The starting design was a helical minibinder of 92 residues, modelled against a thiol peroxidase from Bacillota.

The target sequence: MQVTMKNEPLSTNGEPPKIGEQLPNFKVKQADGSFATVDELIDKPTLISVVPNINTSVCSISTKHFNGEVDKFAGINFYTISTNTPEEQKNWCAAEDVTKMKLLSDEEFDFGKNMGLFIADTKFDSRSIWIVDANKKVLYRELISELTNEPNYAEALAFLQDLK

The starting binder: HLSLEELLEILKSNMSEEARPVLDEIEELVEELKREKDKKRKKEISENIEEDVHELIYLASKIKDKREKKRILNYINALMLELYKIIDEYVQ

Structure prediction before any mutation:
């Protein structure tokens, strides 16, 4: 998949899942360093915010915004995934007072590579928002072509409203 | 790039009458946030702004015309981004 960062061309390692397809198998690290699989993570409808680097202003705004929405959507998992280490994510959560969003580390690139989101040149996962059902079926996706651009948070949240 | 004031006026003109009190409250809360000096009160005001934005998104989700819904959600998203800049500036 072709993307840009500050208008410089980059490529992901493949094509991400389409609406109606299931998420591939993957594993990510939790805050304690243990692995969690897609099946362990997706036990109910789930929003995944994929960010290139949690320490950037765009990623920070995204994660804080969704953190404020967690309590308003009972029955929905909210995850942020980045290639940052679990320690980097933990330090960020402590500094930013993020307690409700669950941050998951793709430092081994397994999620990004299986999703077709991994950018080898930067070791980032491409910025995107995903909403899936309890069976890992993709219901909604937004793929960000210029990685410094903000997602449409309002559209994703309106979609969650329609899920009941 | 639209200002906060321009976005509020666009949304007042393009959303249903139910949105008007919510948009008016956002405008009032932003002014209150800018005047407030107590850190705990600033955080409470910012949480109320976020609750009002959530209500706007709920109202927009009920728009039946898909093209209109997308246009309104794009304006709400721009409003959210301006509000987060203000909150980040004043709540520190």
């Amino acid at each position: 998949m072709q993307v840009t960062m500050k208008n410089e061309p980059l490529s992901t390692n493949g094509e991400p899942p389409k609406i109606g397809e299931q998420l591939p198998n993957f594993k990510v690290k939790q805050a304690d360093g243990s692995f969690a699989t897609v099946d362990e993570l997706i036990d109910k409808p789930t929003l995944i915010s994929v960010v290139p680097n949690i320490n950037t202003s765009v990623c920070s705004i995204s994660t804080k915004h969704f953190n404020g929405e967690v309590d308003k959507f009972a029955g929905i998992n909210f995850y942020t995934i980045s290639t940052n280490t679990p320690e980097e994510q933990k330090n960020w959560c402590a500094a930013e007072d993020v307690t409700k969003m669950k941050l998951l580390s793709d430092e081994e690139f397994d999620f990004g590579k299986n999703m077709g989101l991994f950018i080898a040149d930067t070791k980032f996962d491409s910025r995107s928002i995903w909403i899936v059902d309890a069976n890992k079926k993709v219901l909604y996706r937004e793929l960000i072509s210029e990685l410094t651009n903000e997602p449409n948070y309002a559209e994703a949240l309106a979609f969650l409203q329609d899920l009941k | 790039h639209l200002s906060l004031e321009e976005l509020l006026e666009i949304l007042k003109s393009n959303m249903s009458e139910e949105a008007r009190p919510v948009l008016d409250e956002i405008e009032e809360l932003v002014e209150e946030l800018k005047r407030e000096k107590d850190k705990k009160r600033k955080k409470e005001i910012s949480e109320n702004i976020e609750e009002d934005v959530h209500e706007l998104i709920y109202l927009a989700s009920k728009i039946k015309d898909k093209r209109e819904k997308k246009r309104i959600l794009n304006y709400i998203n721009a409003l959210m981004l301006e509000l987060y800049k203000i909150i980040d500036e004043y709540v520190q």

The binder laid its third and fourth helices across two helical stretches of the target, Ile61 to Lys72 and Tyr153 to Asp162, and the loop from Glu150 to Asn152. Every structure and binding outcome here came from computation, with no experimental measurement behind it. Each design was compared with the working design, the best one up to that point.

We begin with Leu81→Met, in the binder's fourth helix, where leucine rested against the target's Glu150 and Tyr153. There was reason to expect binding to be neither stronger nor weaker. Methionine touched the same residues, so a similar hydrophobic chain apparently served equally well. The working design kept leucine.

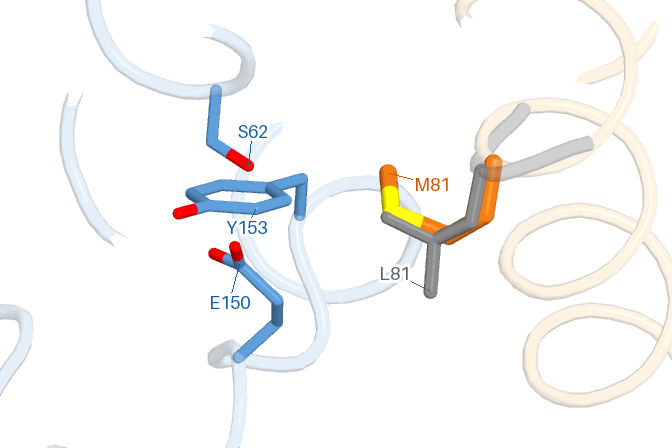
Leu81→Met near the target's Ser62, Glu150 and Tyr153, with the old side chain gray, the new one orange and target residues blue. Only one of the repeated predictions is pictured each time, with dashes for its possible hydrogen bonds; the text goes by what most predictions agree on, which may be fewer bonds.

On the same helix, Leu73→Ala shortened a side chain that covered the target's Ala154 and Ala158. Predicted affinity was severely compromised. Alanine touched only Glu155, and the binder's Tyr58 lost contact with the target's Gln161. Small target residues probably need a larger partner to fill the space above them.

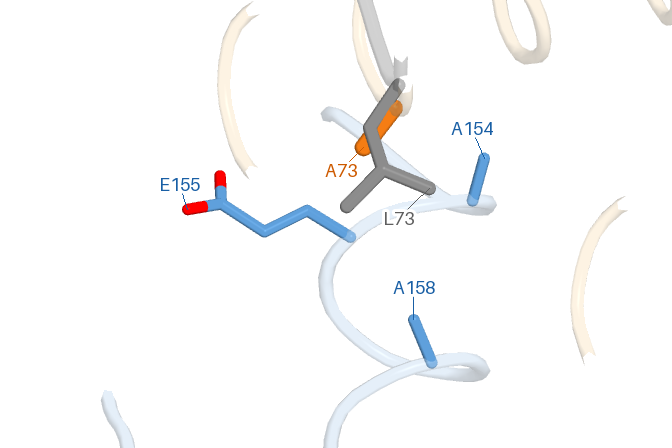
Leu73→Ala with the target's Ala154, Glu155 and Ala158.

One turn along came Asn77→Asp. The asparagine hydrogen-bonded to the target's backbone at Pro151, Tyr153 and Ala154. The mutant was predicted to underperform the working design by a wide margin. Aspartate kept the bonds to Tyr153 and Ala154 but lost Pro151, probably because it can accept hydrogen bonds but cannot donate one to a backbone carbonyl.

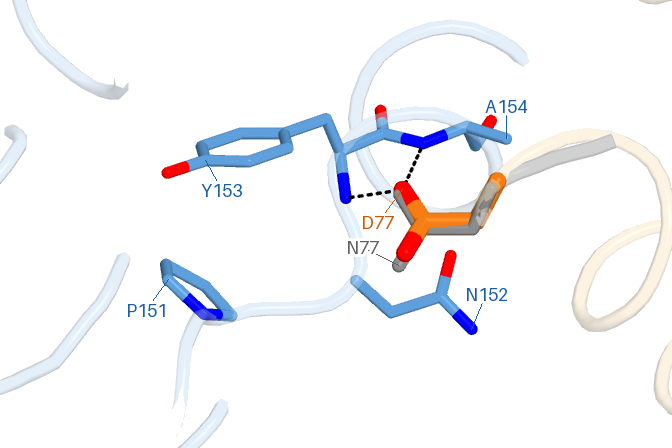
Asn77→Asp with the target's Pro151, Asn152, Tyr153 and Ala154.

Lys70→Tyr replaced a fourth-helix lysine that formed a salt bridge with the target's Glu155. Against the working design, it likely lost on binding. Tyrosine still leaned on Glu155, but a neutral ring presumably could not make up for the charge pairing.

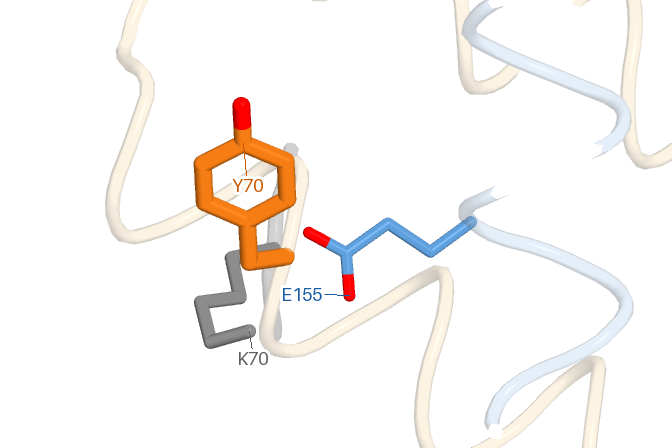
Lys70→Tyr with the target's Glu155.

Farther along that helix, Tyr84→Phe removed the hydroxyl from a ring that touched and hydrogen-bonded to the target's His65. Set side by side, variant and working design were predicted to bind about the same. Phenylalanine lay against His65 and Ile61 without the hydrogen bond, suggesting that the hydroxyl was dispensable. The starting sequence remained the working design.

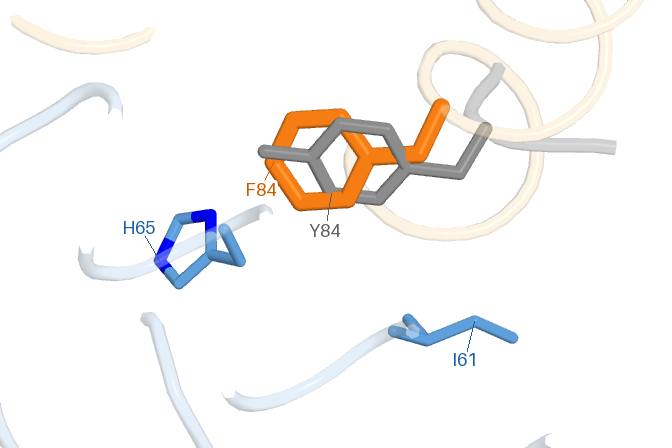
Tyr84→Phe with the target's Ile61 and His65.

The next design combined Glu51→Arg, Tyr58→Ile, Lys69→Asn and Leu73→Phe. Originally these residues grazed the target's Lys72, touched Gln161, paired with Asp162 and covered the alanine patch, respectively. There was reason to expect much weaker binding. Phenylalanine still covered the patch, but arginine and asparagine found no steady partner, and isoleucine hardly reached Gln161. The lost salt bridge may have contributed, though no mutation could be singled out.

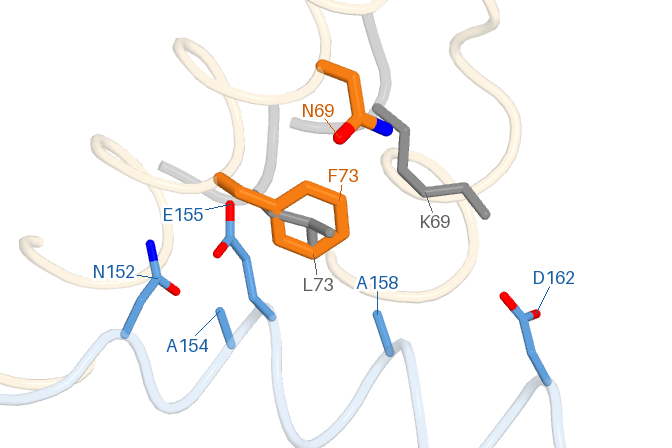
Leu73→Phe and Lys69→Asn with the target's Asn152, Ala154, Glu155, Ala158 and Asp162.

His54→Tyr, Tyr58→Glu, Leu73→Tyr and Asn77→Val then came together. His54, in the third helix, hydrogen-bonded to the target's Glu69 and Gln161, while the others met Gln161, the alanines and the backbone around Tyr153. Computed affinity fell steeply. The binder could not be placed reliably, so there were no new contacts to interpret.

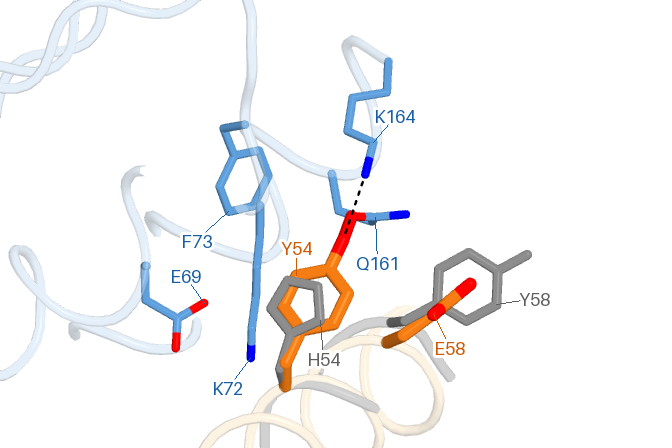
His54→Tyr and Tyr58→Glu with the target's Glu69, Lys72, Phe73, Gln161 and Lys164.

Leu73→His put a polar ring where leucine had covered the target's Ala154 and Ala158. This binder was predicted to underperform the working design. Histidine hydrogen-bonded to Glu155 but left both alanines, and the salt bridge from the binder's Lys69 to the target's Asp162 disappeared. The new bond apparently did not repay those losses.

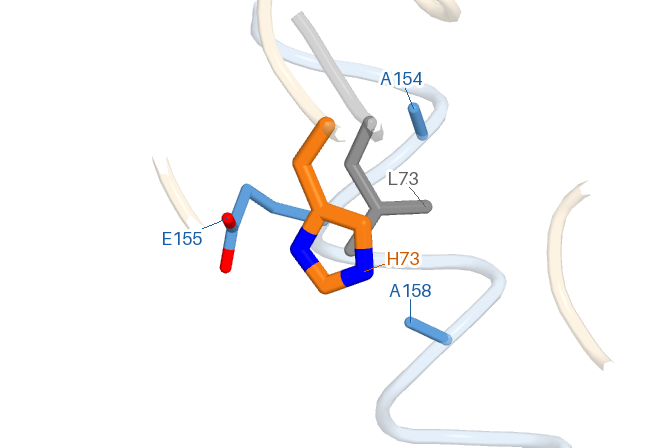
Leu73→His with the target's Ala154, Glu155 and Ala158.

Leu73→Glu brought a negative charge to the same nonpolar contact. It likely lost heavily on binding, and no dependable bound arrangement emerged. A carboxylate would plausibly be costly to bury against alanines, especially beside the target's Glu155.

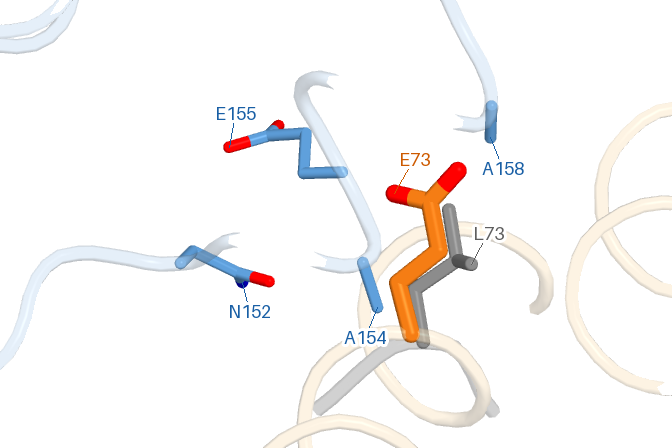
Leu73→Glu with the target's Asn152, Ala154, Glu155 and Ala158.

His54→Tyr was also tried alone. Besides bonding to the target's Glu69 and Gln161, histidine sat against Lys72 and Phe73. Of variant and working design, the variant was predicted to bind more weakly. Tyrosine kept most of those partners and bonded to Lys164, but gave up Glu69, which the smaller histidine may have been better shaped to reach.

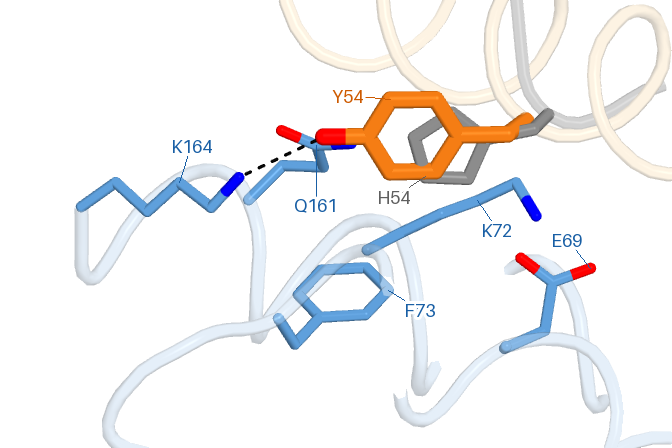
His54→Tyr with the target's Glu69, Lys72, Phe73, Gln161 and Lys164.

Another design joined His54→Asp, Ser61→Asn, Asn77→Lys and Tyr84→Ser. The old residues met, in turn, the target's Glu69 and Gln161, Ala158, the backbone around Tyr153, and His65. There was reason to expect far weaker binding. The complex was too uncertain to read, and the effects of the mutations could not be separated.

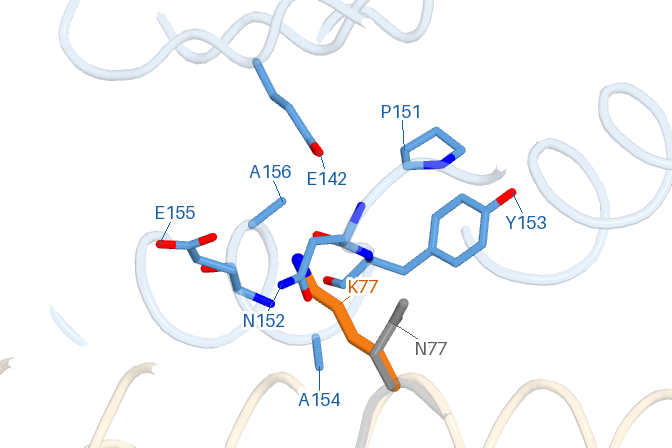
Asn77→Lys, with the variant laid onto the earlier design's pose, near the target's Glu142 and Pro151 through Ala156.

Leu73→Gln offered the target's Ala154 and Ala158 a neutral amide in place of leucine. Predicted affinity was badly compromised. Glutamine only skimmed the patch, and the binder's His54 lost its hydrogen bond to the target's Gln161. Even without a charge, a polar chain seemed a poor substitute for close hydrophobic contact.

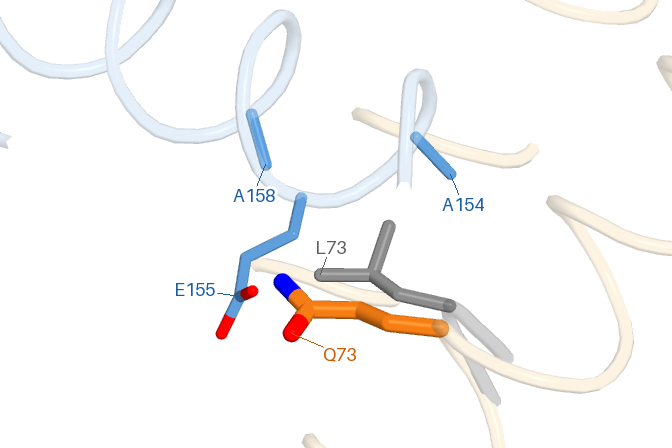
Leu73→Gln with the target's Ala154, Glu155 and Ala158.

Tyr84→Trp enlarged the ring that lay against and bonded to the target's His65. This binder was predicted to outbind the working design, and took its place. Tryptophan spread across Ser62, His65, Phe66 and Tyr153, while the binder's Met80 shifted from His65 to the target's Leu157. The broad indole probably filled the space between the target's helices more fully than tyrosine or phenylalanine.

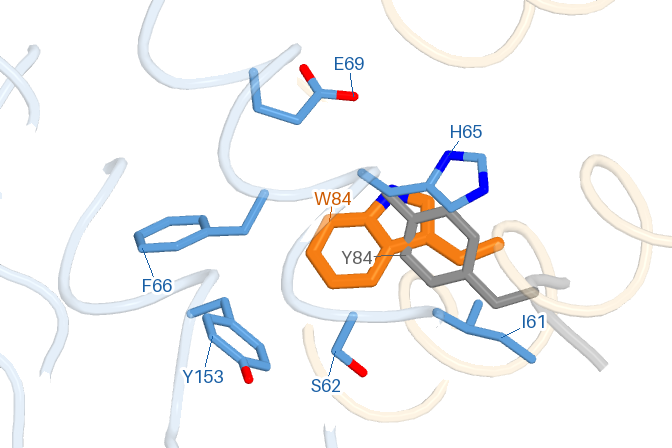
Tyr84→Trp with the target's Ile61, Ser62, His65, Phe66, Glu69 and Tyr153.

On that background came Ile57→Asn, Leu81→Ile, Trp84→Tyr and Asp88→Glu. Ile57, in the third helix, touched the target's Ala154, Leu157 and Ala158; Leu81 and Trp84 shared Tyr153; and Asp88 paired with Lys64. The combination likely lost by a large margin on binding. Asparagine added backbone hydrogen bonds and glutamate kept the salt bridge, but positions 81 and 84 both let go of Tyr153. Giving up tryptophan probably contributed, as might putting a polar group on a nonpolar surface.

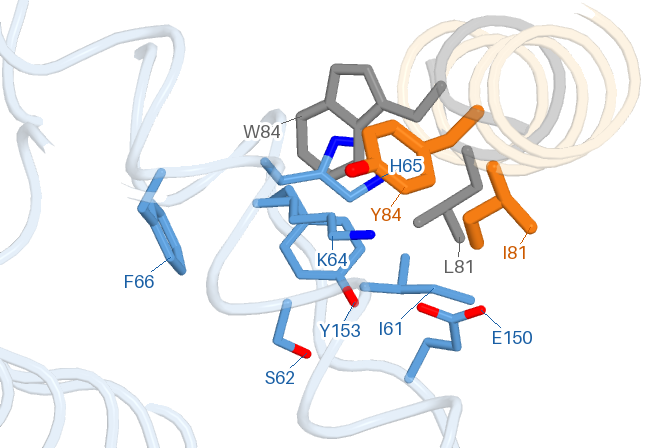
Trp84→Tyr and Leu81→Ile with the target's Ile61, Ser62, Lys64, His65, Phe66, Glu150 and Tyr153.

Leu59→Ile changed a third-helix residue with no lasting target contact. Variant and working design were predicted to bind alike. Isoleucine stayed clear of the target too, as one might expect for a conservative swap outside the interface, and it was not kept.

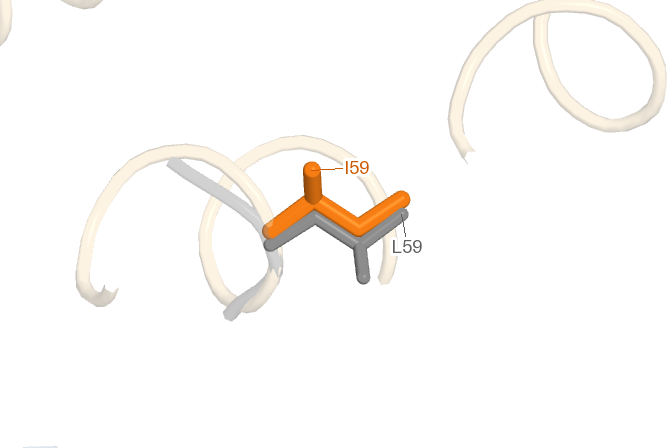
Leu59→Ile, with no target residue near enough to draw.

Asn77→Val, now alone, replaced the amide that bonded to the target's backbone at Pro151, Tyr153 and Ala154. There was reason to expect much weaker binding. Valine touched Asn152 and Tyr153 but made none of those bonds. As with aspartate, the likely problem was that only the amide satisfied the whole backbone pattern.

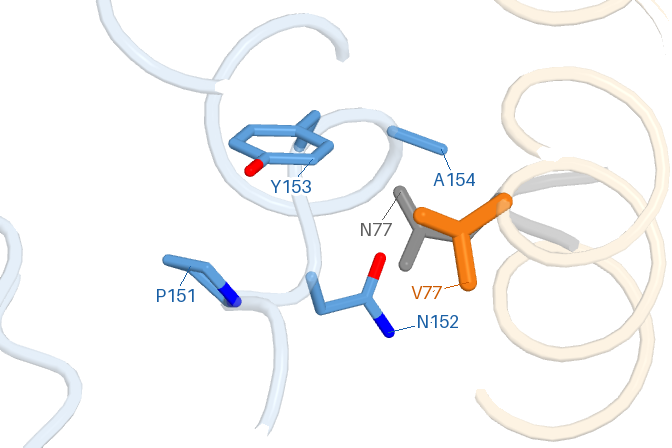
Asn77→Val with the target's Pro151, Asn152, Tyr153 and Ala154.

Next were Val22→Ile and Asp24→Asn in the second helix, with Lys39→Ile and Glu50→Ser in the third. Only Glu50 engaged the target, pairing with Lys72 while sitting near the like-charged Glu69. Together they gave improved predicted affinity, and all were carried into the working design. Serine hydrogen-bonded to Glu69, the binder's Glu47 took over the salt bridge to Lys72, and the other new residues stayed off the target. Relief of charge repulsion was a plausible cause, but the serine was never tested alone.

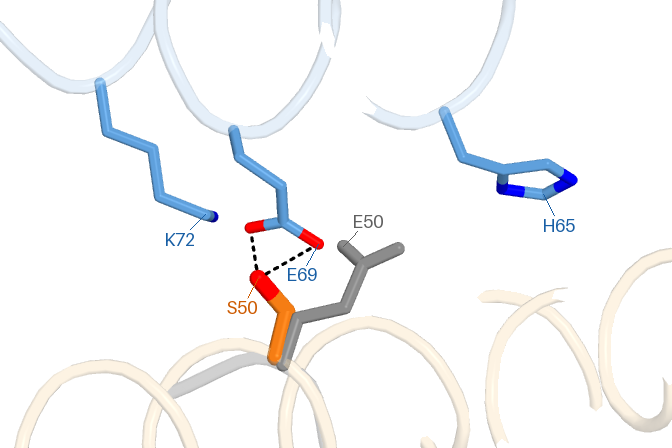
Glu50→Ser with the target's His65, Glu69 and Lys72.

Lys70→Leu, Asn77→Ser, Leu81→Phe and Asp88→Glu altered fourth-helix residues that met, respectively, the target's Glu155, the backbone around Tyr153, Glu150 and Tyr153, and Lys64. This binder was predicted to fall far short of the working design. Leucine lost the salt bridge, serine missed the Ala154 backbone bond, and phenylalanine traded Tyr153 for the target's Val58 and Ile61, while glutamate still paired with Lys64. The first two losses echoed earlier designs, though their shares could not be assigned.

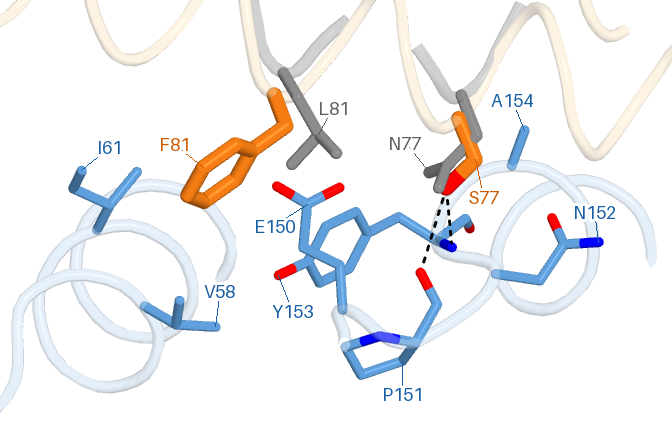
Asn77→Ser and Leu81→Phe with the target's Val58, Ile61 and Glu150 through Ala154.

The best design overall therefore carried Tyr84→Trp together with Val22→Ile, Asp24→Asn, Lys39→Ile and Glu50→Ser. It was predicted to bind far better than the start, with a confidently modelled interface.

Its sequence: HLSLEELLEILKSNMSEEARPILNEIEELVEELKREKDIKRKKEISENISEDVHELIYLASKIKDKREKKRILNYINALMLELWKIIDEYVQ

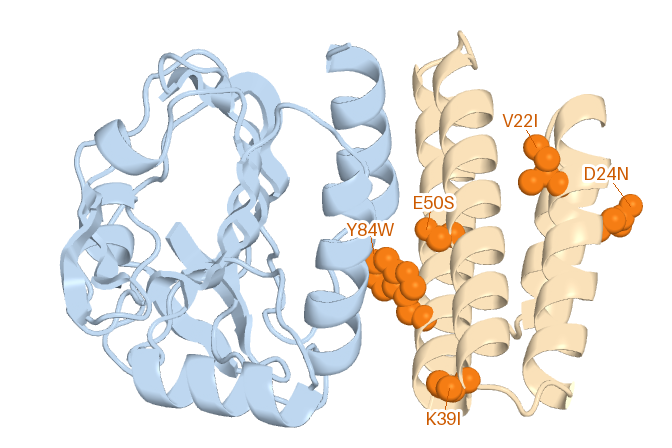
The final complex, with the target pale blue, the binder pale orange and side chains that differ from the start as orange spheres.

So what did this target want from a binder? At the center, the predictions favored leucine at binder position 73, over the target's Ala154 and Ala158, and asparagine at 77, bonded to the backbone of Pro151, Tyr153 and Ala154. They favored tryptophan at 84, reaching from the target's His65 and Phe66 to Tyr153. The binder's Ile57 and Met80 added nonpolar contact, and position 81 accepted leucine or methionine.

Around that center, the predictions favored lysine at binder position 70 for the target's Glu155 and histidine at 54 for its Glu69, with more tentative support for a small neutral hydrogen-bonding residue at 50. They disfavored a tiny, polar or charged side chain at 73, trading away the amide at 77, tyrosine at 54 or 70, and possibly an acid close to the target's Glu69.